The target is an ATP-binding protein from the Bacteroidota/Chlorobiota group, or possibly one domain of it. Its site is a mainly helical surface with an adjoining loop, where hydrophobic and charged side chains lie close together.

Target sequence: MKISRNISIRNRIEETVAVNNLVEETALEAGFLQKDVYDILIALDEILSNIVYYAYPNGKEGIIDIRIEMEGDDLTVSFIDEGIAFDPLAKADPDLAVPVEDREIGGLGIFIVKKLMNRVVYTREAGKNILVISKTKHGVNNGN

Starting design, a 64-residue minibinder: MTTDEKKAKLYKAMKRKDFPAGIAAEVYFFADQVSDEDVMKIVNANREEALEVGERFIKKRRAQ

Folding the sequences together gives this model.
């Protein structure tokens, strides 16, 4: 099975709903179990909030391009922006002892994304941030 | 409840505008360790109570 879709949004949190809907629809069409779809959507929320809040500082407007690809058993979502260089994967492991209300926005989010996804890769290239996440489709309850 | 049922309930609650974002990902990820009672409290409560229950779970879990 091979699916390829894309969507571009402005760096506005309210526009992320359209990305969630498209990714959810694509994952379900590709035959992902609902439990894996929730994992993908949690990761998507964490990543999009980071890009919206940090890629275009000082009230700048910018575009976030999202590419969604299904090939074989792998769903891959790529996030491309032209904002300032920002590698969320370079963050230290979170300090889990810090009280929840004192954490930064997205405090544990990237740690959780790395645990929920099979692959997470960041690249800075030609003035663009490119973050790629992938989830491998699981079989039904007892496999085949 | 199974872990999958807990995750489904938690994800749907997390889409509420008033849901305390700081507990969302961690409670979801460790849903297998959240009791049925605490899941239902988090899902049904106002922001303040959901935060209190979620923070207590997170603090207890991290102390292990």
């Amino acid at each position: 099975m091979k699916i390829s879709r894309n969507i571009s949004i402005r760096n506005r949190i309210e526009e992320t709903v359209a990305v969630n809907n498209l990714v959810e629809e694509t994952a379900l069409e590709a035959g992902f179990l609902q439990k894996d779809v929730y994992d993908i959507l949690i990761a998507l929320d964490e990543i999009l909030s980071n890009i919206v809040y940090y890629a275009y500082p000082n009230g700048k407007e910018g575009i976030i391009d999202i590419r969604i690809e299904m090939e074989g058993d792998d769903l891959t979502v790529s996030f491309i922006d032209e904002g300032i260089a920002f590698d969320p994967l370079a963050k230290a492991d979170p300090d889990l002892a810090v009280p929840v209300e004192d954490r930064e926005i997205g405090g544990l989010g990237i740690f959780i994304v790395k645990k929920l996804m099979n692959r997470v890769v960041y690249t800075r290239e030609a003035g663009k941030n490119i973050l790629v996440i992938s989830k491998t489709k699981h079989g039904v309850n007892n496999g085949n | 409840m199974t872990t999958d049922e807990k995750k489904a309930k938690l994800y749907k609650a997390m889409k509420r505008k008033d849901f305390p974002a700081g507990i969302a990902a961690e409670v979801y990820f460790f849903a297998d360790q959240v009791s049925d009672e605490d899941v239902m409290k988090i899902v049904n409560a106002n922001r303040e109570e959901a935060l209190e229950v979620g923070e207590r779970f997170i603090k207890k879990r991290r102390a292990q």

All structures are predicted, and the outcomes are computed from their interfaces rather than measured. Each trial is compared with the best design so far, called the parent, and every change is to the binder.

Trial 1 combines K15L in helix 1 with R62G in helix 4. K15 has no steady target contact, while R62 rests on target L96. If these changes are made, the binder is predicted to bind far worse. No reliable pose emerges. Glycine removes the side chain and can loosen a helix, but leucine's effect cannot be separated from it.

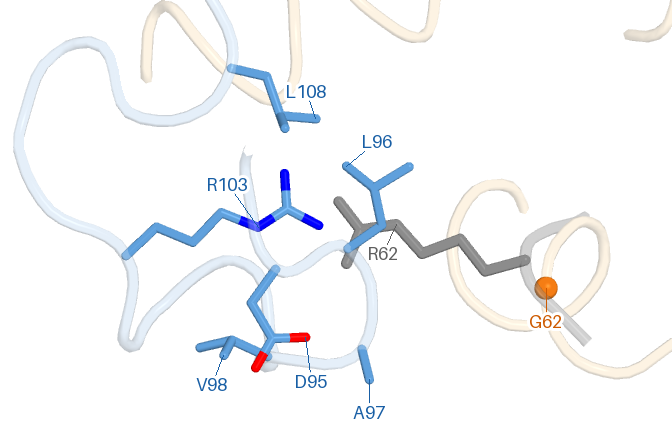
R62G, overlaid on the earlier pose near target L96, R103 and L108, with the old side chain gray, the new one orange and target residues blue. Dashes in these pictures mark polar contacts in a single prediction; only those that persist from model to model count as bonds in the text.

Trial 2 makes E26K in helix 2 and E55Y in helix 4, where the glutamates lie against target L108 and V100, respectively. The predicted outcome is a large loss of binding. The variant cannot be placed with confidence. Removing two negative charges and adding a positive one may disturb the fold or its approach to the target.

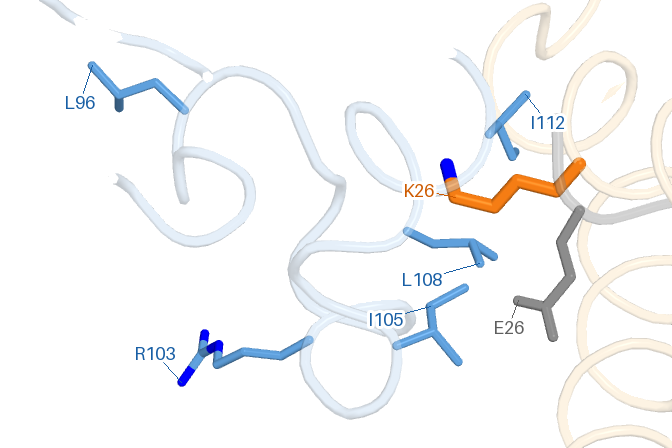
E26K near target R103, I105, L108 and I112.

Trial 3 pairs K12Y with F29N. K12, in helix 1, only grazes target Y38, whereas F29, in helix 2, covers target I112, K115 and L116. The pair is predicted to be strongly unfavorable for binding, and the pose is uncertain. Small, polar asparagine is probably a poor cover for this largely hydrophobic patch, though K12Y may contribute.

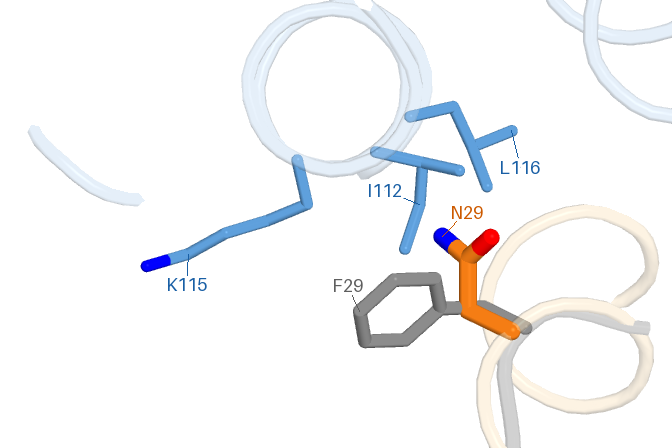
F29N, overlaid on the earlier pose beside target I112, K115 and L116.

Trial 4 introduces A21F in helix 2 and K60R in helix 4, neither position having a steady target contact. Predicted binding is sharply up against the parent, and both changes are carried forward. The pose shifts, and F21 lies against target I13, D45 and S49, while R60 makes no lasting contact. The binder's G22 backbone now hydrogen-bonds to target E46, its I23 meets target I105, and its R62 bonds to the backbone of target E104. The gain may reflect this broader seating as much as the ring itself.

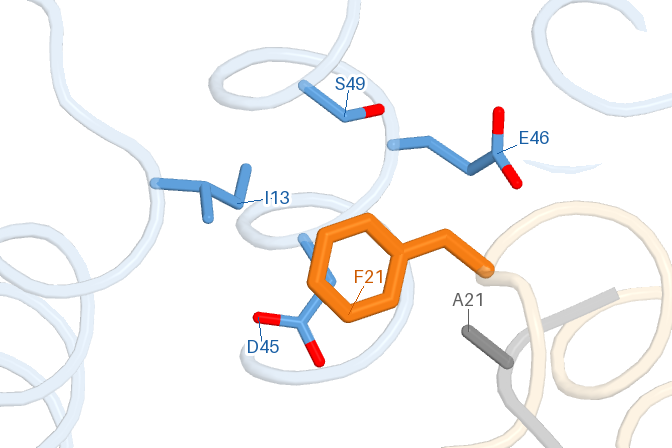
A21F near target I13, D45 and S49, with the old binder overlaid on the new pose.

Trial 5 makes K15H and A25M. K15 now forms a salt bridge with target D45, and A25, in helix 2, sits against target E46 and I112. With these changes in the binder, predicted affinity falls. H15 keeps a hydrogen bond to target D45, and M25 also reaches target I42 and G109, but the bond from binder G22 to target E46 disappears. Methionine may crowd a close-fitting spot, or the lost salt bridge may matter.

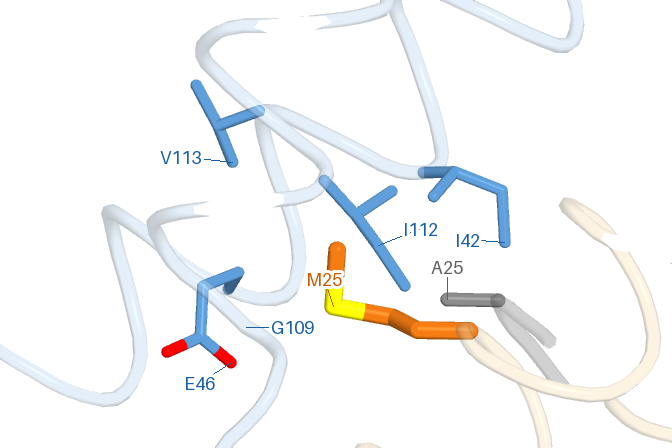
A25M among target I42, E46, G109 and I112.

Trial 6 combines K7R in helix 1 with the reversion F21A. K7 only brushes target D39, while F21 contacts target I13, D45 and S49. Introduced together, the changes improve predicted binding, and both are kept. R7 is still marginal to target D39, A21 touches only target D45, and binder A25 leaves target E46. These contacts do not explain the gain, but the ring is evidently not needed to sustain the earlier one.

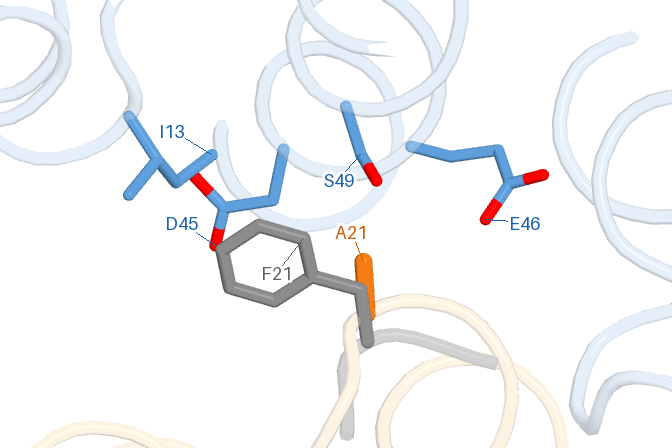
F21A near target I13, D45 and S49.

Trial 7 makes I23W in helix 2 and R61I in helix 4. I23 rests on target I105, and R61 skims target L108. If these changes are made, the binder is expected to bind about equally well, so the parent stands. W23 keeps the contact with target I105 and hydrogen-bonds to its backbone, while I61 has no steady partner. Binder E26 gains backbone bonds to target G106 and G107. Extra bonds to this loop may merely replace bonds to water.

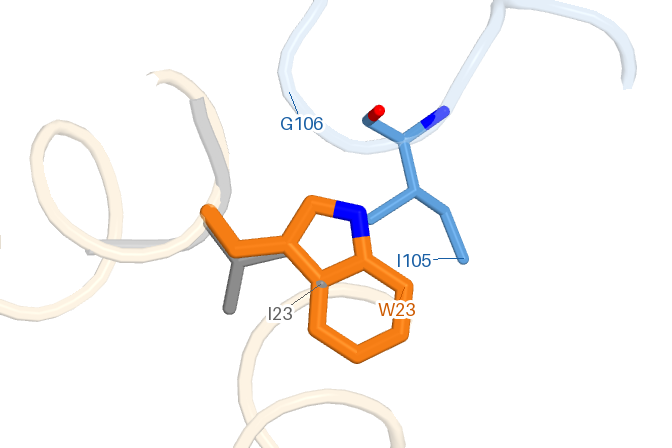
I23W beside target I105 and G106.

Trial 8 changes neighbors in helix 2, with Y28N and F29M. Y28 lies against target Y38, D39, I42 and L116 and hydrogen-bonds to both the side chain and backbone of target D39. F29 covers target I112, K115 and L116. The computed outcome is a large loss of binding. N28 retains only target I42, and M29 loses target L116. New contacts from binder R7 and R62 apparently cannot replace the broad surface of two rings.

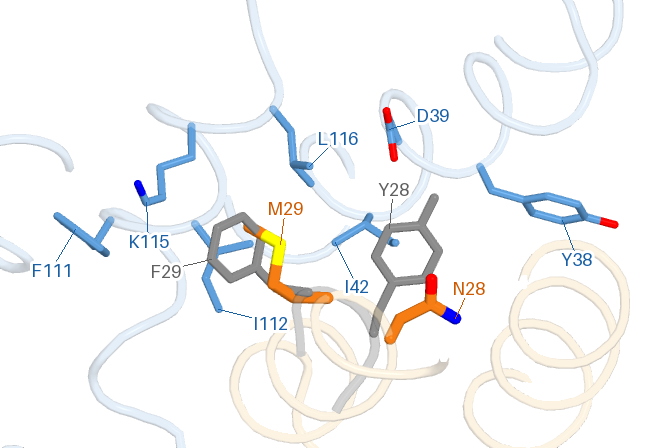
Y28N and F29M near target Y38, D39, I42, I112, K115 and L116.

Trial 9 pairs D4Q with Y28R. D4, in helix 1, forms a salt bridge with target K35, and Y28 spans the patch around target D39 and I42. The pair is predicted to be highly unfavorable. The pose shifts, with Q4 hydrogen-bonding to target K35, D36 and D39, and R28 touching target I42 and pairing with target E46. Binder K15, A21 and A25 each lose a contact. The new polar bonds seem to come at the cost of the original fit.

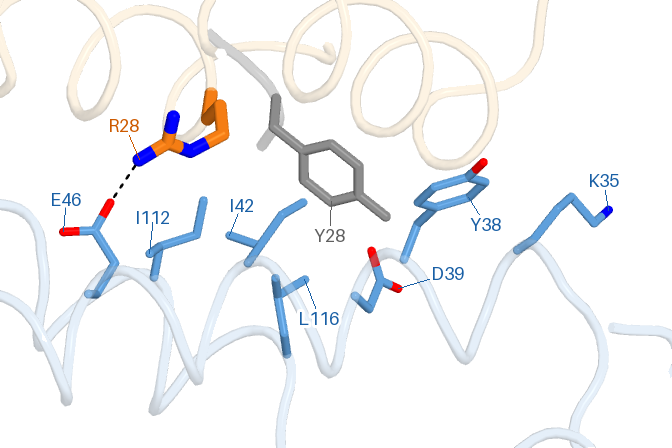
Y28R near target Y38, D39, I42 and E46.

Trial 10 makes Y28V and F29L, replacing the rings that cover target I42, I112 and L116. Predicted binding is far down against the parent, and no dependable pose is found. Both replacements are hydrophobic, so ring size, shape or the tyrosine hydroxyl probably matters too.

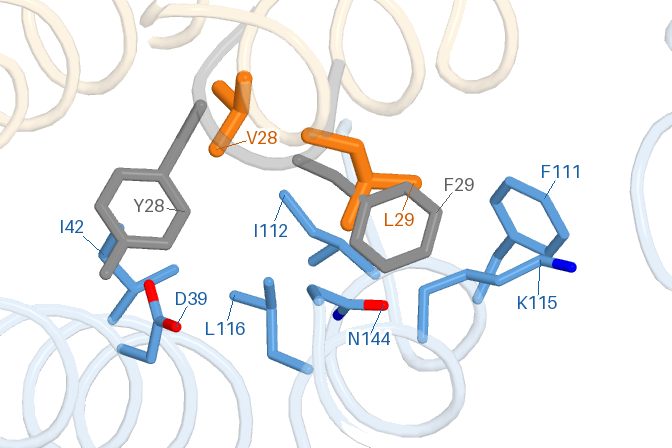
Y28V and F29L near target D39, I42, I112 and L116.

Trial 11 introduces A21I and F30L in helix 2. A21 touches target D45, and F30 has only slight contact with target L108. When these go into the binder, predicted affinity falls steeply, and the pose becomes uncertain. Bulk alone is an unlikely cause, since position 21 has accommodated phenylalanine. Branched isoleucine may suit the helix poorly, or F30 may support the fold.

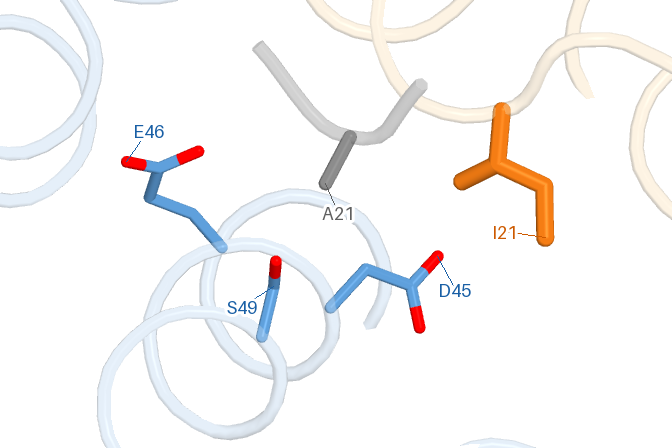
A21I, overlaid on the earlier pose near target D45, E46 and S49.

Trial 12 makes A8E and K15R in helix 1. A8 lies against target Y38, while K15 hydrogen-bonds to target N20 and pairs with target D45. These changes have no real effect on predicted binding and are not kept. E8 adds a hydrogen bond to target Y38, and R15 holds target N20 but loses the salt bridge. Gains and losses may cancel.

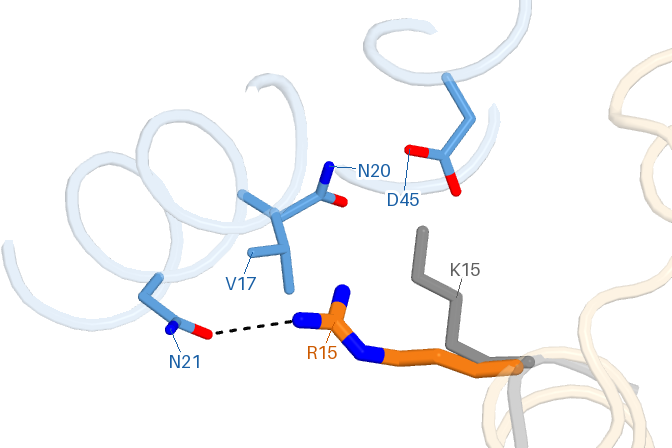
K15R near target V17, N20 and D45.

Trial 13 combines E26R with Y28H. E26 lies along target L108 and I112, and Y28 bonds twice to target D39. If these changes are made, the binder is predicted to bind worse. R26 keeps both neighbors. H28 retains target Y38, I42 and L116 and one bond to target D39, but loses the backbone bond. The smaller ring may be only a partial substitute, though the charge reversal could also cost.

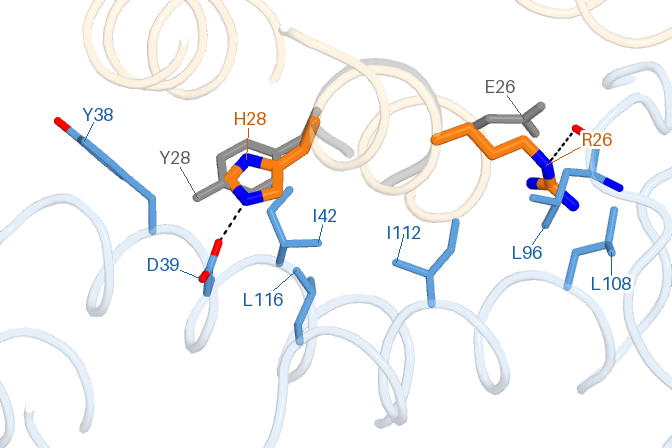
Y28H and E26R near target Y38, D39, I42, L108 and I112.

Trial 14 pairs K15R with V43I in helix 3. K15 engages target N20 and D45, while V43 has no steady partner on the target. The predicted outcome is no real change in binding, and the parent is retained. R15 rests on target N20 and this time keeps the salt bridge to target D45, while I43 stays out of contact. Arginine appears to be an adequate substitute here.

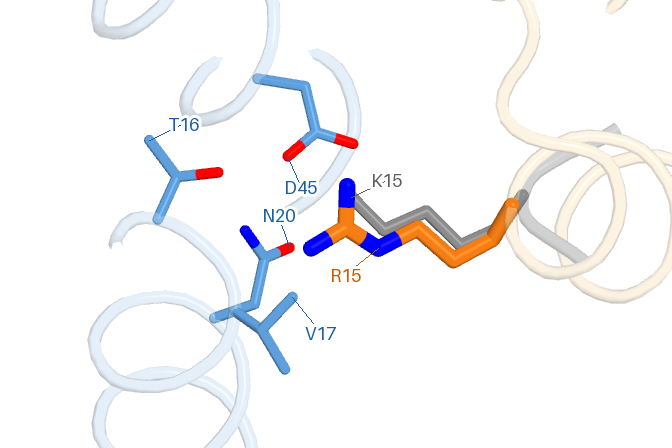
K15R near target T16, N20 and D45.

Trial 15 makes R47K and R60E in helix 4, where neither arginine steadily touches the target. The pair is neutral for predicted binding and is not adopted. Neither new residue makes a lasting contact, although binder R62 settles on target V100. Position 60 thus seems not to need a positive charge.

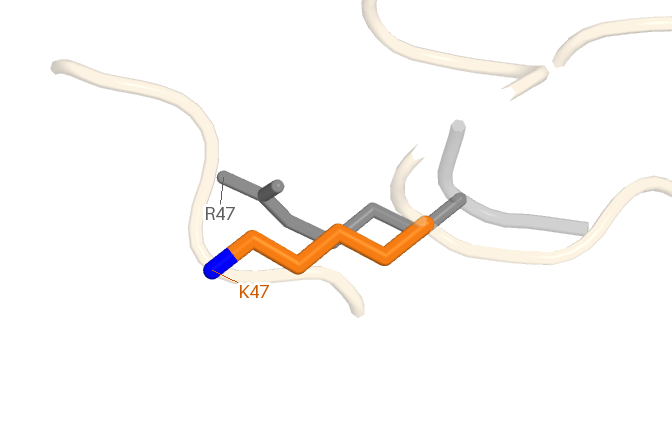
R47K, with no target residue close enough to be drawn.

Trial 16 introduces D4E and G22Q. D4 pairs with target K35, and G22, in helix 2, lightly touches target E46, I105 and G106. Predicted binding is flat against the parent, which stays. E4 touches target K35 without the salt bridge, and Q22 remains peripheral. Binder F29 gains target F111, and binder R62 replaces I23 against target I105. The salt bridge appears dispensable in this setting.

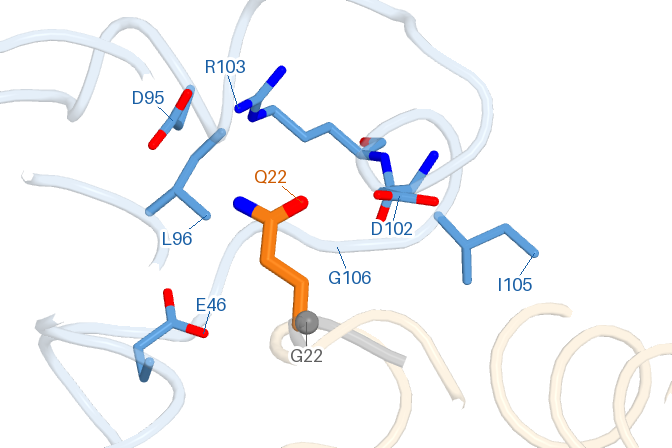
G22Q near target E46, I105 and G106.

Trial 17 makes Y28D and R62A. Y28 covers target Y38, D39, I42 and L116, whereas R62 now only grazes target L108. With these changes, predicted affinity falls. D28 touches only target I42 and brings a like charge close to target D39, and A62 has no steady contact. Lost packing and repulsion probably outweigh a new salt bridge from binder R7 to target D39.

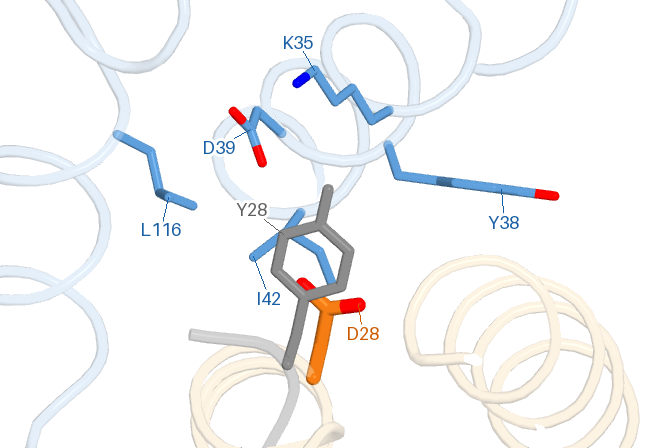
Y28D near target Y38, D39, I42 and L116.

Trial 18 combines K15H with E55K. K15 bonds to target N20 and D45, and E55 skims target I105. Together they leave predicted binding essentially unchanged and are not carried forward. H15 scarcely reaches either partner, while K55 lies against target I105. Unless K55 compensates, the bonds of K15 contribute little, which hints that A25M drove the loss in trial 5, albeit on another parent.

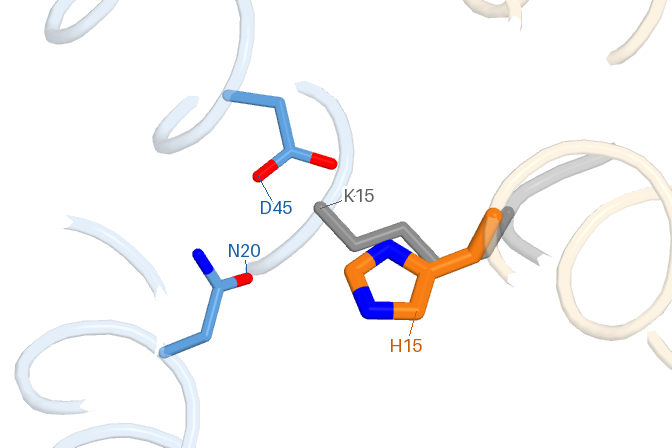
K15H near target N20 and D45.

Trial 19 pairs Y11A with A21K. Y11, in helix 1, packs against target Y38, L41 and I42, and A21 touches target D45. If these changes are made, the binder is expected to bind worse. A11 reaches only target Y38. K21 forms a salt bridge with target D45, while binder K15 abandons target N20 and D45 for the binder's own E24. The new bridge thus replaces an old one, probably leaving the lost aromatic packing uncompensated.

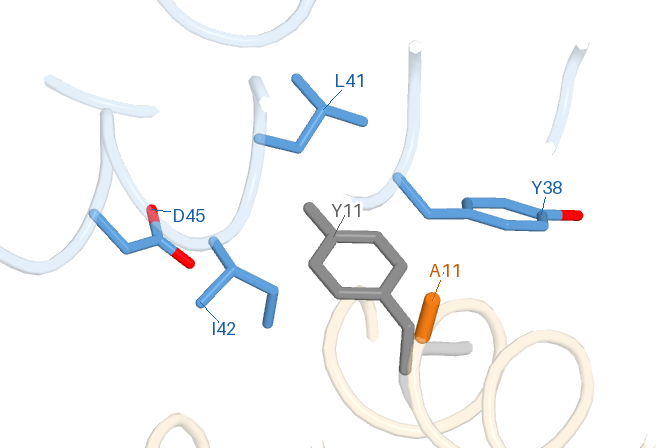
Y11A near target Y38, L41 and I42.

The best design overall comes from trial 6: MTTDEKRAKLYKAMKRKDFPAGIAAEVYFFADQVSDEDVMKIVNANREEALEVGERFIKRRRAQ

It has a confidently modelled interface and is predicted to bind far better than the start. Yet it differs only by K7R and K60R, neither of which makes a firm target contact, so their direct contacts do not account for the advantage.

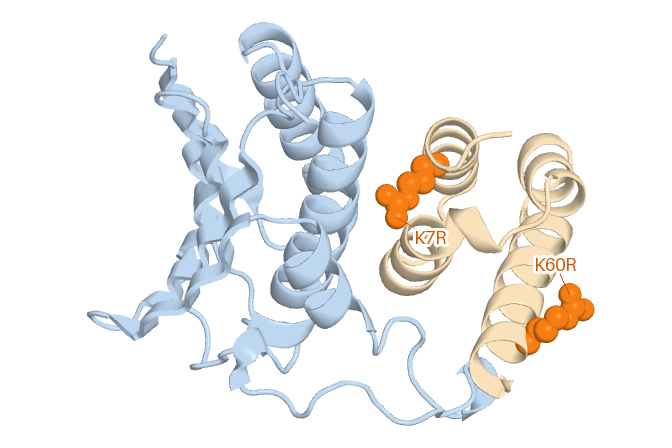
The final complex, with the target pale blue, the binder pale orange and side chains that differ from the start as orange spheres.

The predictions favor a binder that covers this target's hydrophobic helical surface with aromatic rings. Y28 spans target Y38, I42 and L116 while hydrogen-bonding to target D39, F29 covers target I112, K115 and L116, and Y11 lies on target Y38, L41 and I42. Every variant replacing one of these fares worse, although each carries another change as well.

Around them, the predictions favor alanine at binder positions 21 and 25, facing target D45 and I112, and glutamate at 26, along target L108. Peripheral positions, including 4, 8, 15, 22 and 23, tolerate some substitutions without predicted benefit. The changes to avoid are shrinking the central rings, placing an acid against target D39, and trading aromatic packing for extra hydrogen bonds or salt bridges.